# Nanobody substitutions against bacterial adenosylcobinamide kinase

Target, adenosylcobinamide kinase: MELYIGGYAQGKQEYVRSKKSGQDVEIVPDLHLWFRQLLVEEAEIKATEIKAAAAKAAEVKAEQVVLTYCEEHPDCVLICDEIGNGIVPMDQTERAYRERLGRLLIELAKRADRVERIICGIGQRLK

Starting nanobody, numbered sequentially along the chain: EVQLVESGGGLVQPGGSLRLSCAASGFWFSVYKMYWVRQAPGKGLEWVSEILVLGSIIKYADSVEGRFTISRDNAKNTLYLQMNSLRPEDTAVYYCAKQAELYSSDPGDFDSRGQGTLVTVSS

All structures and changes in binding described here were computed, and none was measured.

## 1. Tyr103Arg

Tyr103Arg put a flexible cation in place of an aromatic ring in the binder's CDR3. The starting nanobody, which served as the working design, could not be placed reliably on the target, so Tyr103 had no assignable contacts.

Here the substitution kept predicted binding steady. The placement remained uncertain, and Tyr103 stayed.

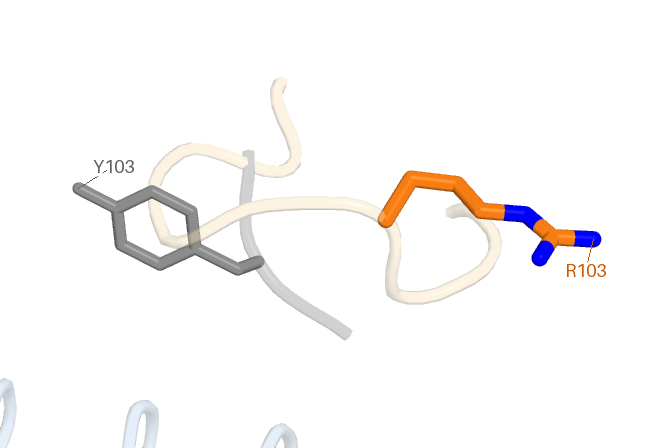
Tyr103Arg, with the old binder laid onto the new pose, the old side chain gray and the new one orange; target residues, blue in the close-ups, are too distant to be drawn here. Dashes in these pictures mark polar contacts in a single prediction; the text counts only contacts that most of the models share.

## 2. Leu52Asn

Leu52Asn exchanged a hydrophobic CDR2 side chain, whose partners were unknown, for a polar amide of similar size.

Placed in the working design, it seemed unfavorable to predicted binding. Losing hydrophobic surface may have hurt, but there was no trustworthy complex to check that against. Leu52 was kept.

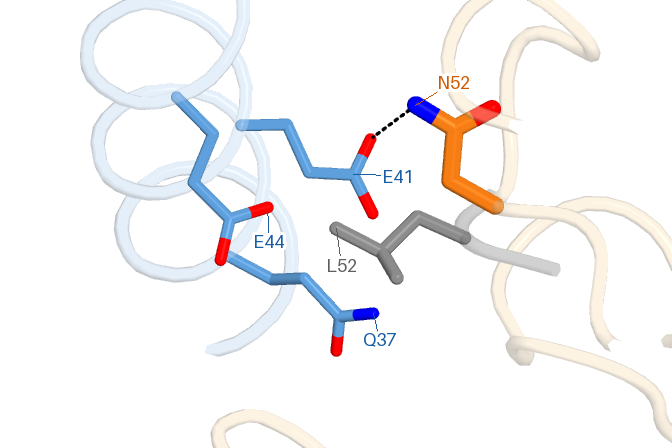
Leu52Asn beside target Gln37, Glu41 and Glu44.

## 3. Gln99His

In CDR3, Gln99His replaced a flexible amide with an imidazole ring. The glutamine's contacts were likewise undefined.

Against the working design, the computed outcome was negative for binding. The model again failed to settle on a pose, so contacts could not explain the drop. Gln99 remained.

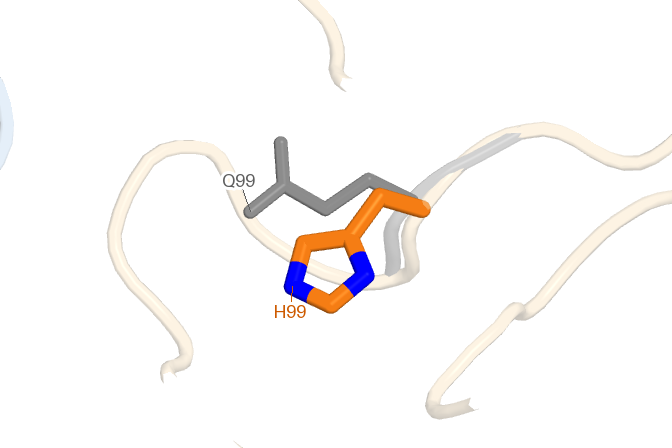
Gln99His, with the old binder laid onto the new pose and no target residue near enough to draw.

## 4. Val53Pro

Val53Pro introduced a ring that restricts the backbone and removes its NH, at a CDR2 position with no established contacts.

The binder was predicted to perform like the working design. Pro53 rested against target Gln37, but that contact brought no evident advantage, and valine stayed.

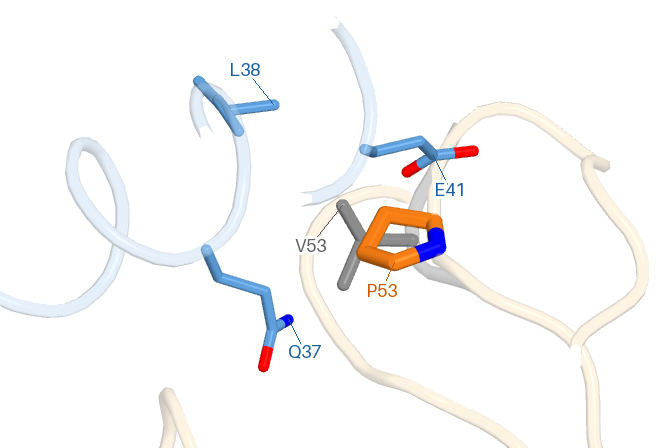
Val53Pro with target Gln37, Leu38 and Glu41.

## 5. Leu54Tyr

Next along CDR2, Leu54Tyr put a larger, aromatic side chain in place of a leucine whose partners were also unresolved.

The predicted call was reduced binding. A rigid ring may have been harder to accommodate, though without a dependable pose that was only a guess. Leu54 was retained.

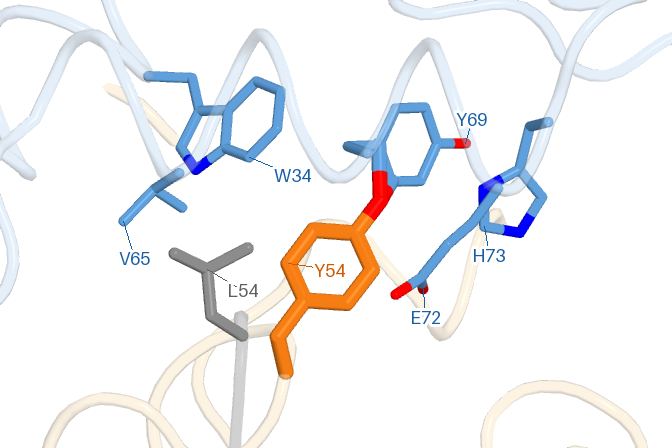
Leu54Tyr, with the old binder laid onto the new pose, near target Trp34, Val65, Tyr69, Glu72 and His73.

## 6. Ser56Ile

Ser56Ile turned a small polar CDR2 residue into a branched hydrophobic one. No contacts could be assigned to the serine.

Here the substitution raised predicted binding by a large margin, and the nanobody took up a defined pose. Ile56 packed against target Ile45 and Ala57, while its backbone hydrogen-bonded to target Glu41.

Serine has the same backbone groups, so the gain probably began with the side chain. Isoleucine can cover a nonpolar patch that serine is too small and polar to bury, and this may have seated CDR2 against the helix bearing Glu41. This became the working design.

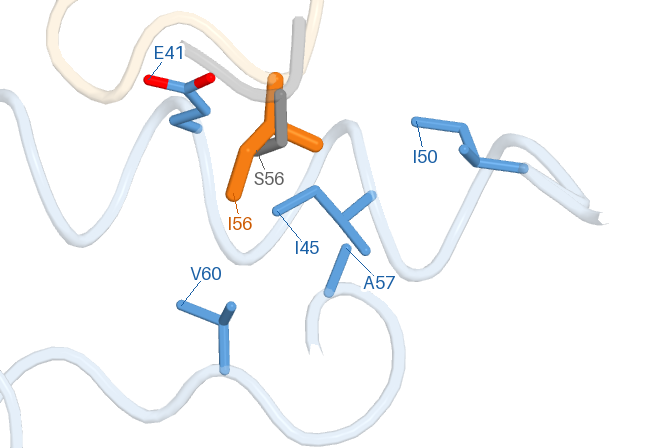
Ser56Ile among target Glu41, Ile45, Ile50, Ala57 and Val60.

## 7. Val31Ile

Val31Ile added one carbon to a CDR1 side chain that already lay against Trp34, on a target helix.

The substitution appeared favorable to modelled binding. Ile31 still packed on Trp34, so the likely reason was a fuller fit to the same partner, whose broad indole ring offers plenty of surface to an aliphatic group. Ile31 was carried forward alongside Ile56.

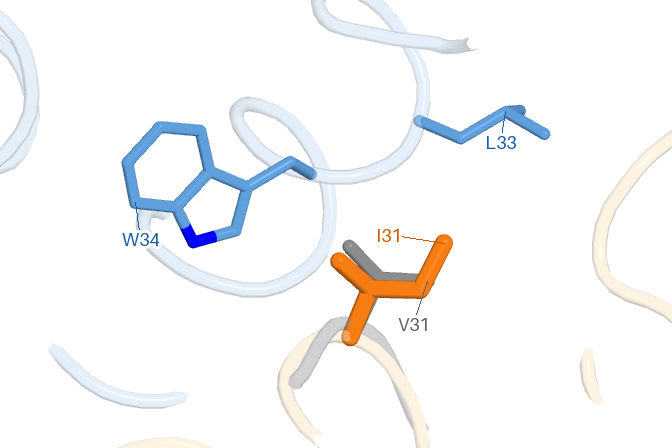
Val31Ile next to target Leu33 and Trp34.

## 8. Tyr103Asn

Tyr103Asn shrank the CDR3 tyrosine, which now leaned on target Tyr8, to a short polar residue.

The computed outcome was flat for binding relative to the working design. Asn103 lost the Tyr8 contact and only grazed target Leu33, suggesting that the aromatic pairing had contributed little. Tyr103 stayed.

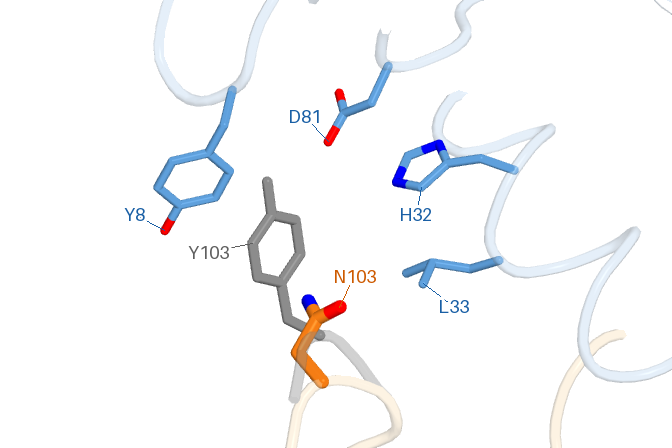
Tyr103Asn with target Tyr8, His32, Leu33 and Asp81.

## 9. Leu54Arg

Leu54Arg brought a long, charged side chain into CDR2. The leucine had packed against target Leu38, Glu41 and Val65, with a backbone hydrogen bond to Glu41.

In the prediction, this binder matched the working design. Arg54 kept the backbone bond and the packing on Leu38 and Val65, though not on Glu41. It added hydrogen bonds to the backbone of target Ala57 and Val60, and binder Ile56 regained a contact with Ala57 that had lapsed.

Arginine's aliphatic stem probably stood in for leucine, while the new bonds may only have repaid the cost of taking its charged tip out of water. The substitution was not adopted.

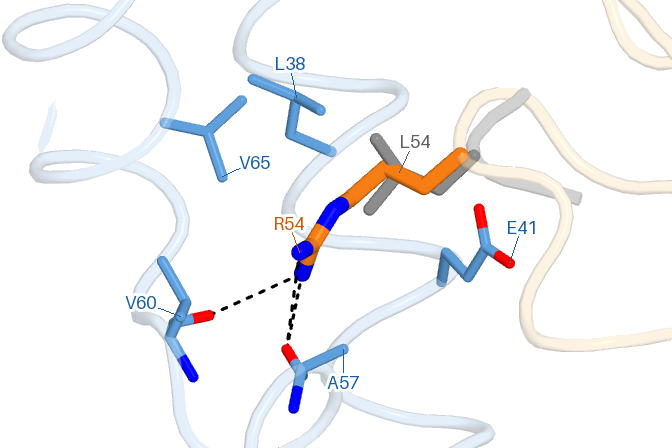
Leu54Arg among target Leu38, Glu41, Ala57, Val60 and Val65.

## 10. Tyr103Glu

Tyr103Glu placed a negative charge where the CDR3 ring had contacted target Tyr8.

The predicted call was no change in binding. Glu103 packed against target Leu33 but also sat near the like charge of target Asp30. Those effects may have cancelled, although the similar results with arginine and asparagine pointed more simply to an undemanding position. The working design kept tyrosine.

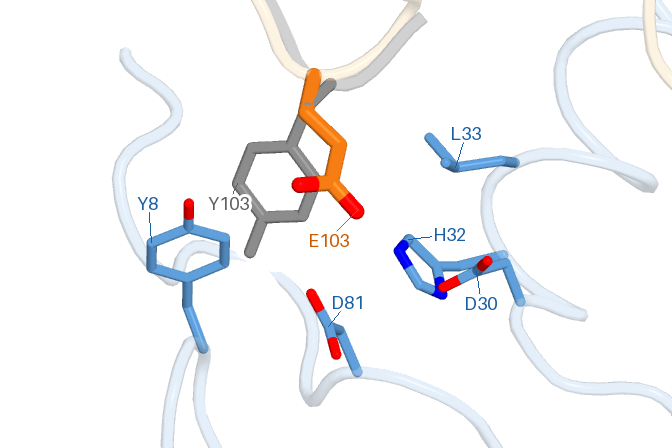
Tyr103Glu near target Tyr8, Asp30, His32, Leu33 and Asp81.

## 11. Ile57Leu

Ile57Leu moved the branch point of a CDR2 side chain without changing its size. Ile57 had lain across target Glu41, Glu44 and Ile45, and its backbone had hydrogen-bonded to Glu41.

Here the substitution lowered predicted binding sharply. Leu57 held the Glu41 and Glu44 contacts but lost Ile45, and the salt bridge from binder Lys59 to target Glu44 disappeared. In CDR3, Leu102 gained a backbone hydrogen bond to target Gln37 and Tyr103 met target Arg36, without making up the loss.

Isoleucine branches right beside the backbone, and that shape probably fitted this helix surface in a way leucine could not. The changes at other residues suggested that the whole binder had shifted. Ile57 was retained.

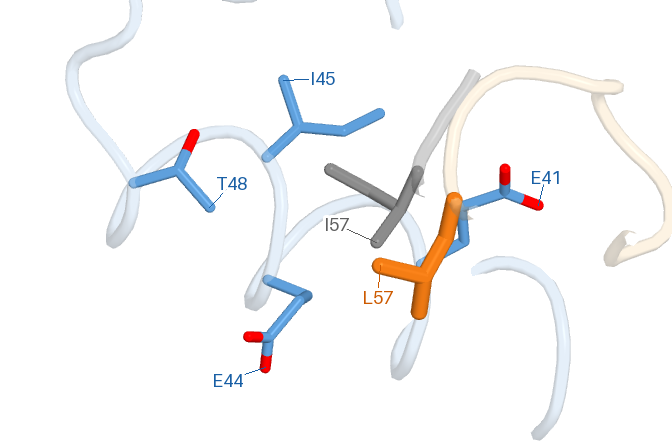
Ile57Leu against target Glu41, Glu44, Ile45 and Thr48.

## 12. Gln99Tyr

Gln99Tyr put a bulky phenol in place of the CDR3 amide that hydrogen-bonded to target Gln37.

In the working design, it seemed unfavorable to predicted binding. Tyr99 found no lasting partner on the target. Histidine had also fared worse, so glutamine's reach and flexibility plausibly allowed a hydrogen bond that neither ring could easily reproduce. Gln99 stayed.

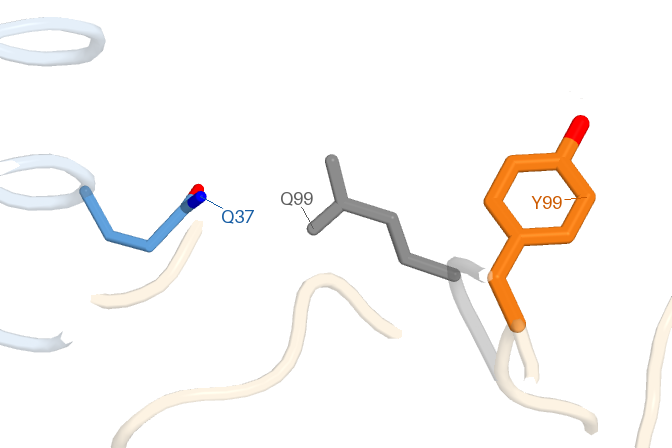
Gln99Tyr and target Gln37.

## 13. Ser30Arg

Ser30Arg gave length and positive charge to a CDR1 position where serine had made no consistent contact with the target.

Compared with the working design, the computed outcome was positive for binding. Arg30 reached target Trp34 and Tyr69 and packed against both. Arginine's long stem and flat guanidinium group suit aromatic rings, so the gain likely came from added packing, perhaps with cation–π attraction. Arg30 joined the working design.

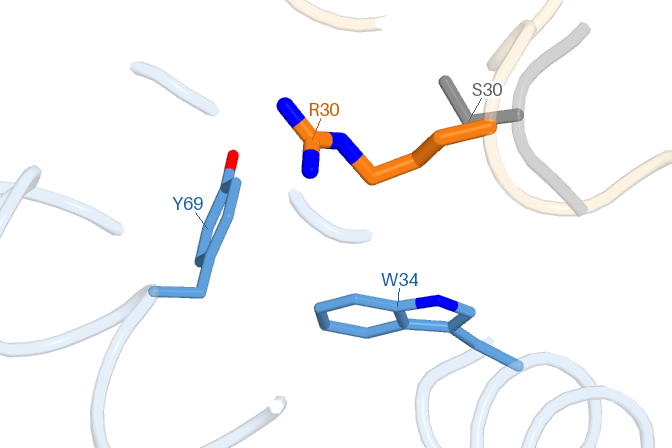
Ser30Arg beside target Trp34 and Tyr69.

## 14. Leu102Ile

Leu102Ile swapped isomers in CDR3, where leucine had sat against target Leu33 and Gln37.

The binder was predicted to perform about as well as the working design. Ile102 touched the same residues, which suggested that branching mattered much less here than at position 57. Leu102 was left in place.

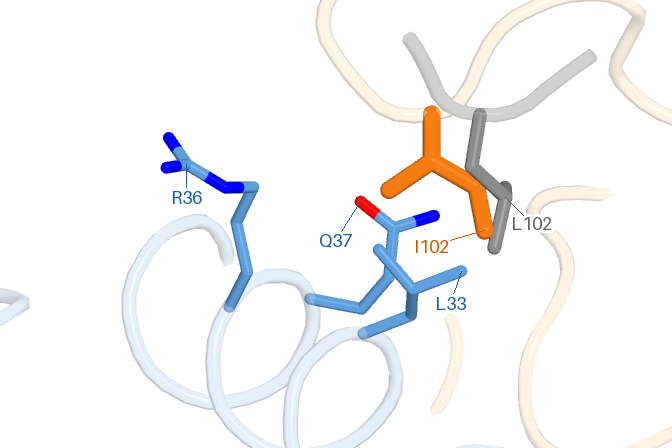
Leu102Ile with target Leu33, Arg36 and Gln37.

## 15. Leu54Arg

Leu54Arg was tried again, now with Arg30 present. The CDR2 leucine still contacted target Leu38, Glu41 and Val65 and made its backbone hydrogen bond to Glu41.

The predicted call was essentially unchanged binding. Arg54 preserved all those contacts and again hydrogen-bonded to the backbone of target Ala57 and Val60. As before, the extra bonds apparently offered no net benefit, and leucine stayed.

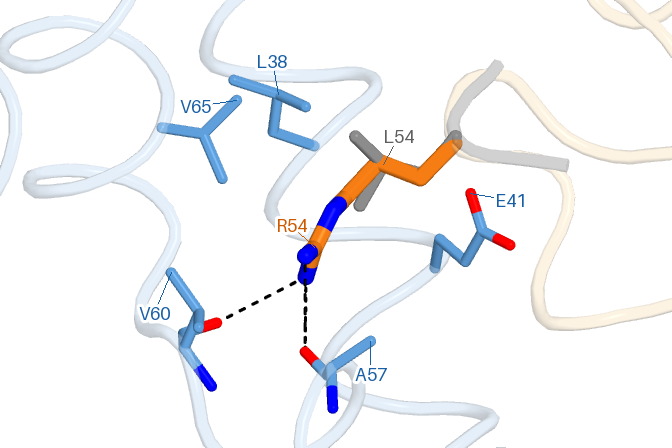
Leu54Arg with target Leu38, Glu41, Ala57, Val60 and Val65.

## The best design and what the target favors

The best design combined Ser30Arg, Val31Ile and Ser56Ile: EVQLVESGGGLVQPGGSLRLSCAASGFWFRIYKMYWVRQAPGKGLEWVSEILVLGIIIKYADSVEGRFTISRDNAKNTLYLQMNSLRPEDTAVYYCAKQAELYSSDPGDFDSRGQGTLVTVSS

Its predicted binding was far better than that of the start, and its interface was modelled with moderate confidence.

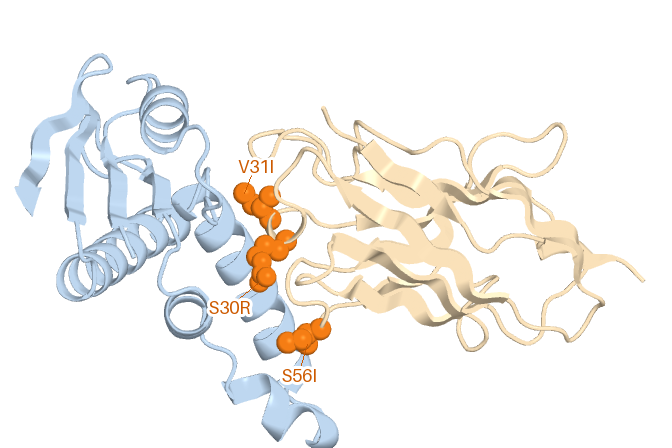
The whole final complex, with the target pale blue, the binder pale orange and the side chains that differ from the start as orange spheres.

Above all, the predictions favored an aliphatic CDR2 laid along the target helix from Gln37 to Ile45. Binder Val53, Leu54, Ile56 and Ile57 all made backbone hydrogen bonds to target Glu41, and Leu52 packed against it. Isoleucine was preferred at both 56 and 57, where it covered target Ile45, while binder Lys59 paired with target Glu44.

In CDR1, they favored side chains large enough to cover the target's aromatic patch: isoleucine at 31 against Trp34, and arginine at 30 against Trp34 and Tyr69. Binder Trp28 shared that patch but was never varied. In CDR3, they favored glutamine at 99 for its bond to target Gln37, accepted leucine or isoleucine at 102, and were indifferent to every substitution tried at 103.

The substitutions to avoid, according to the models, were leucine at 57 most of all, and histidine or tyrosine at 99. Asparagine at 52 and tyrosine at 54 were also disfavored, though both were tested only before the binder had a reliable pose.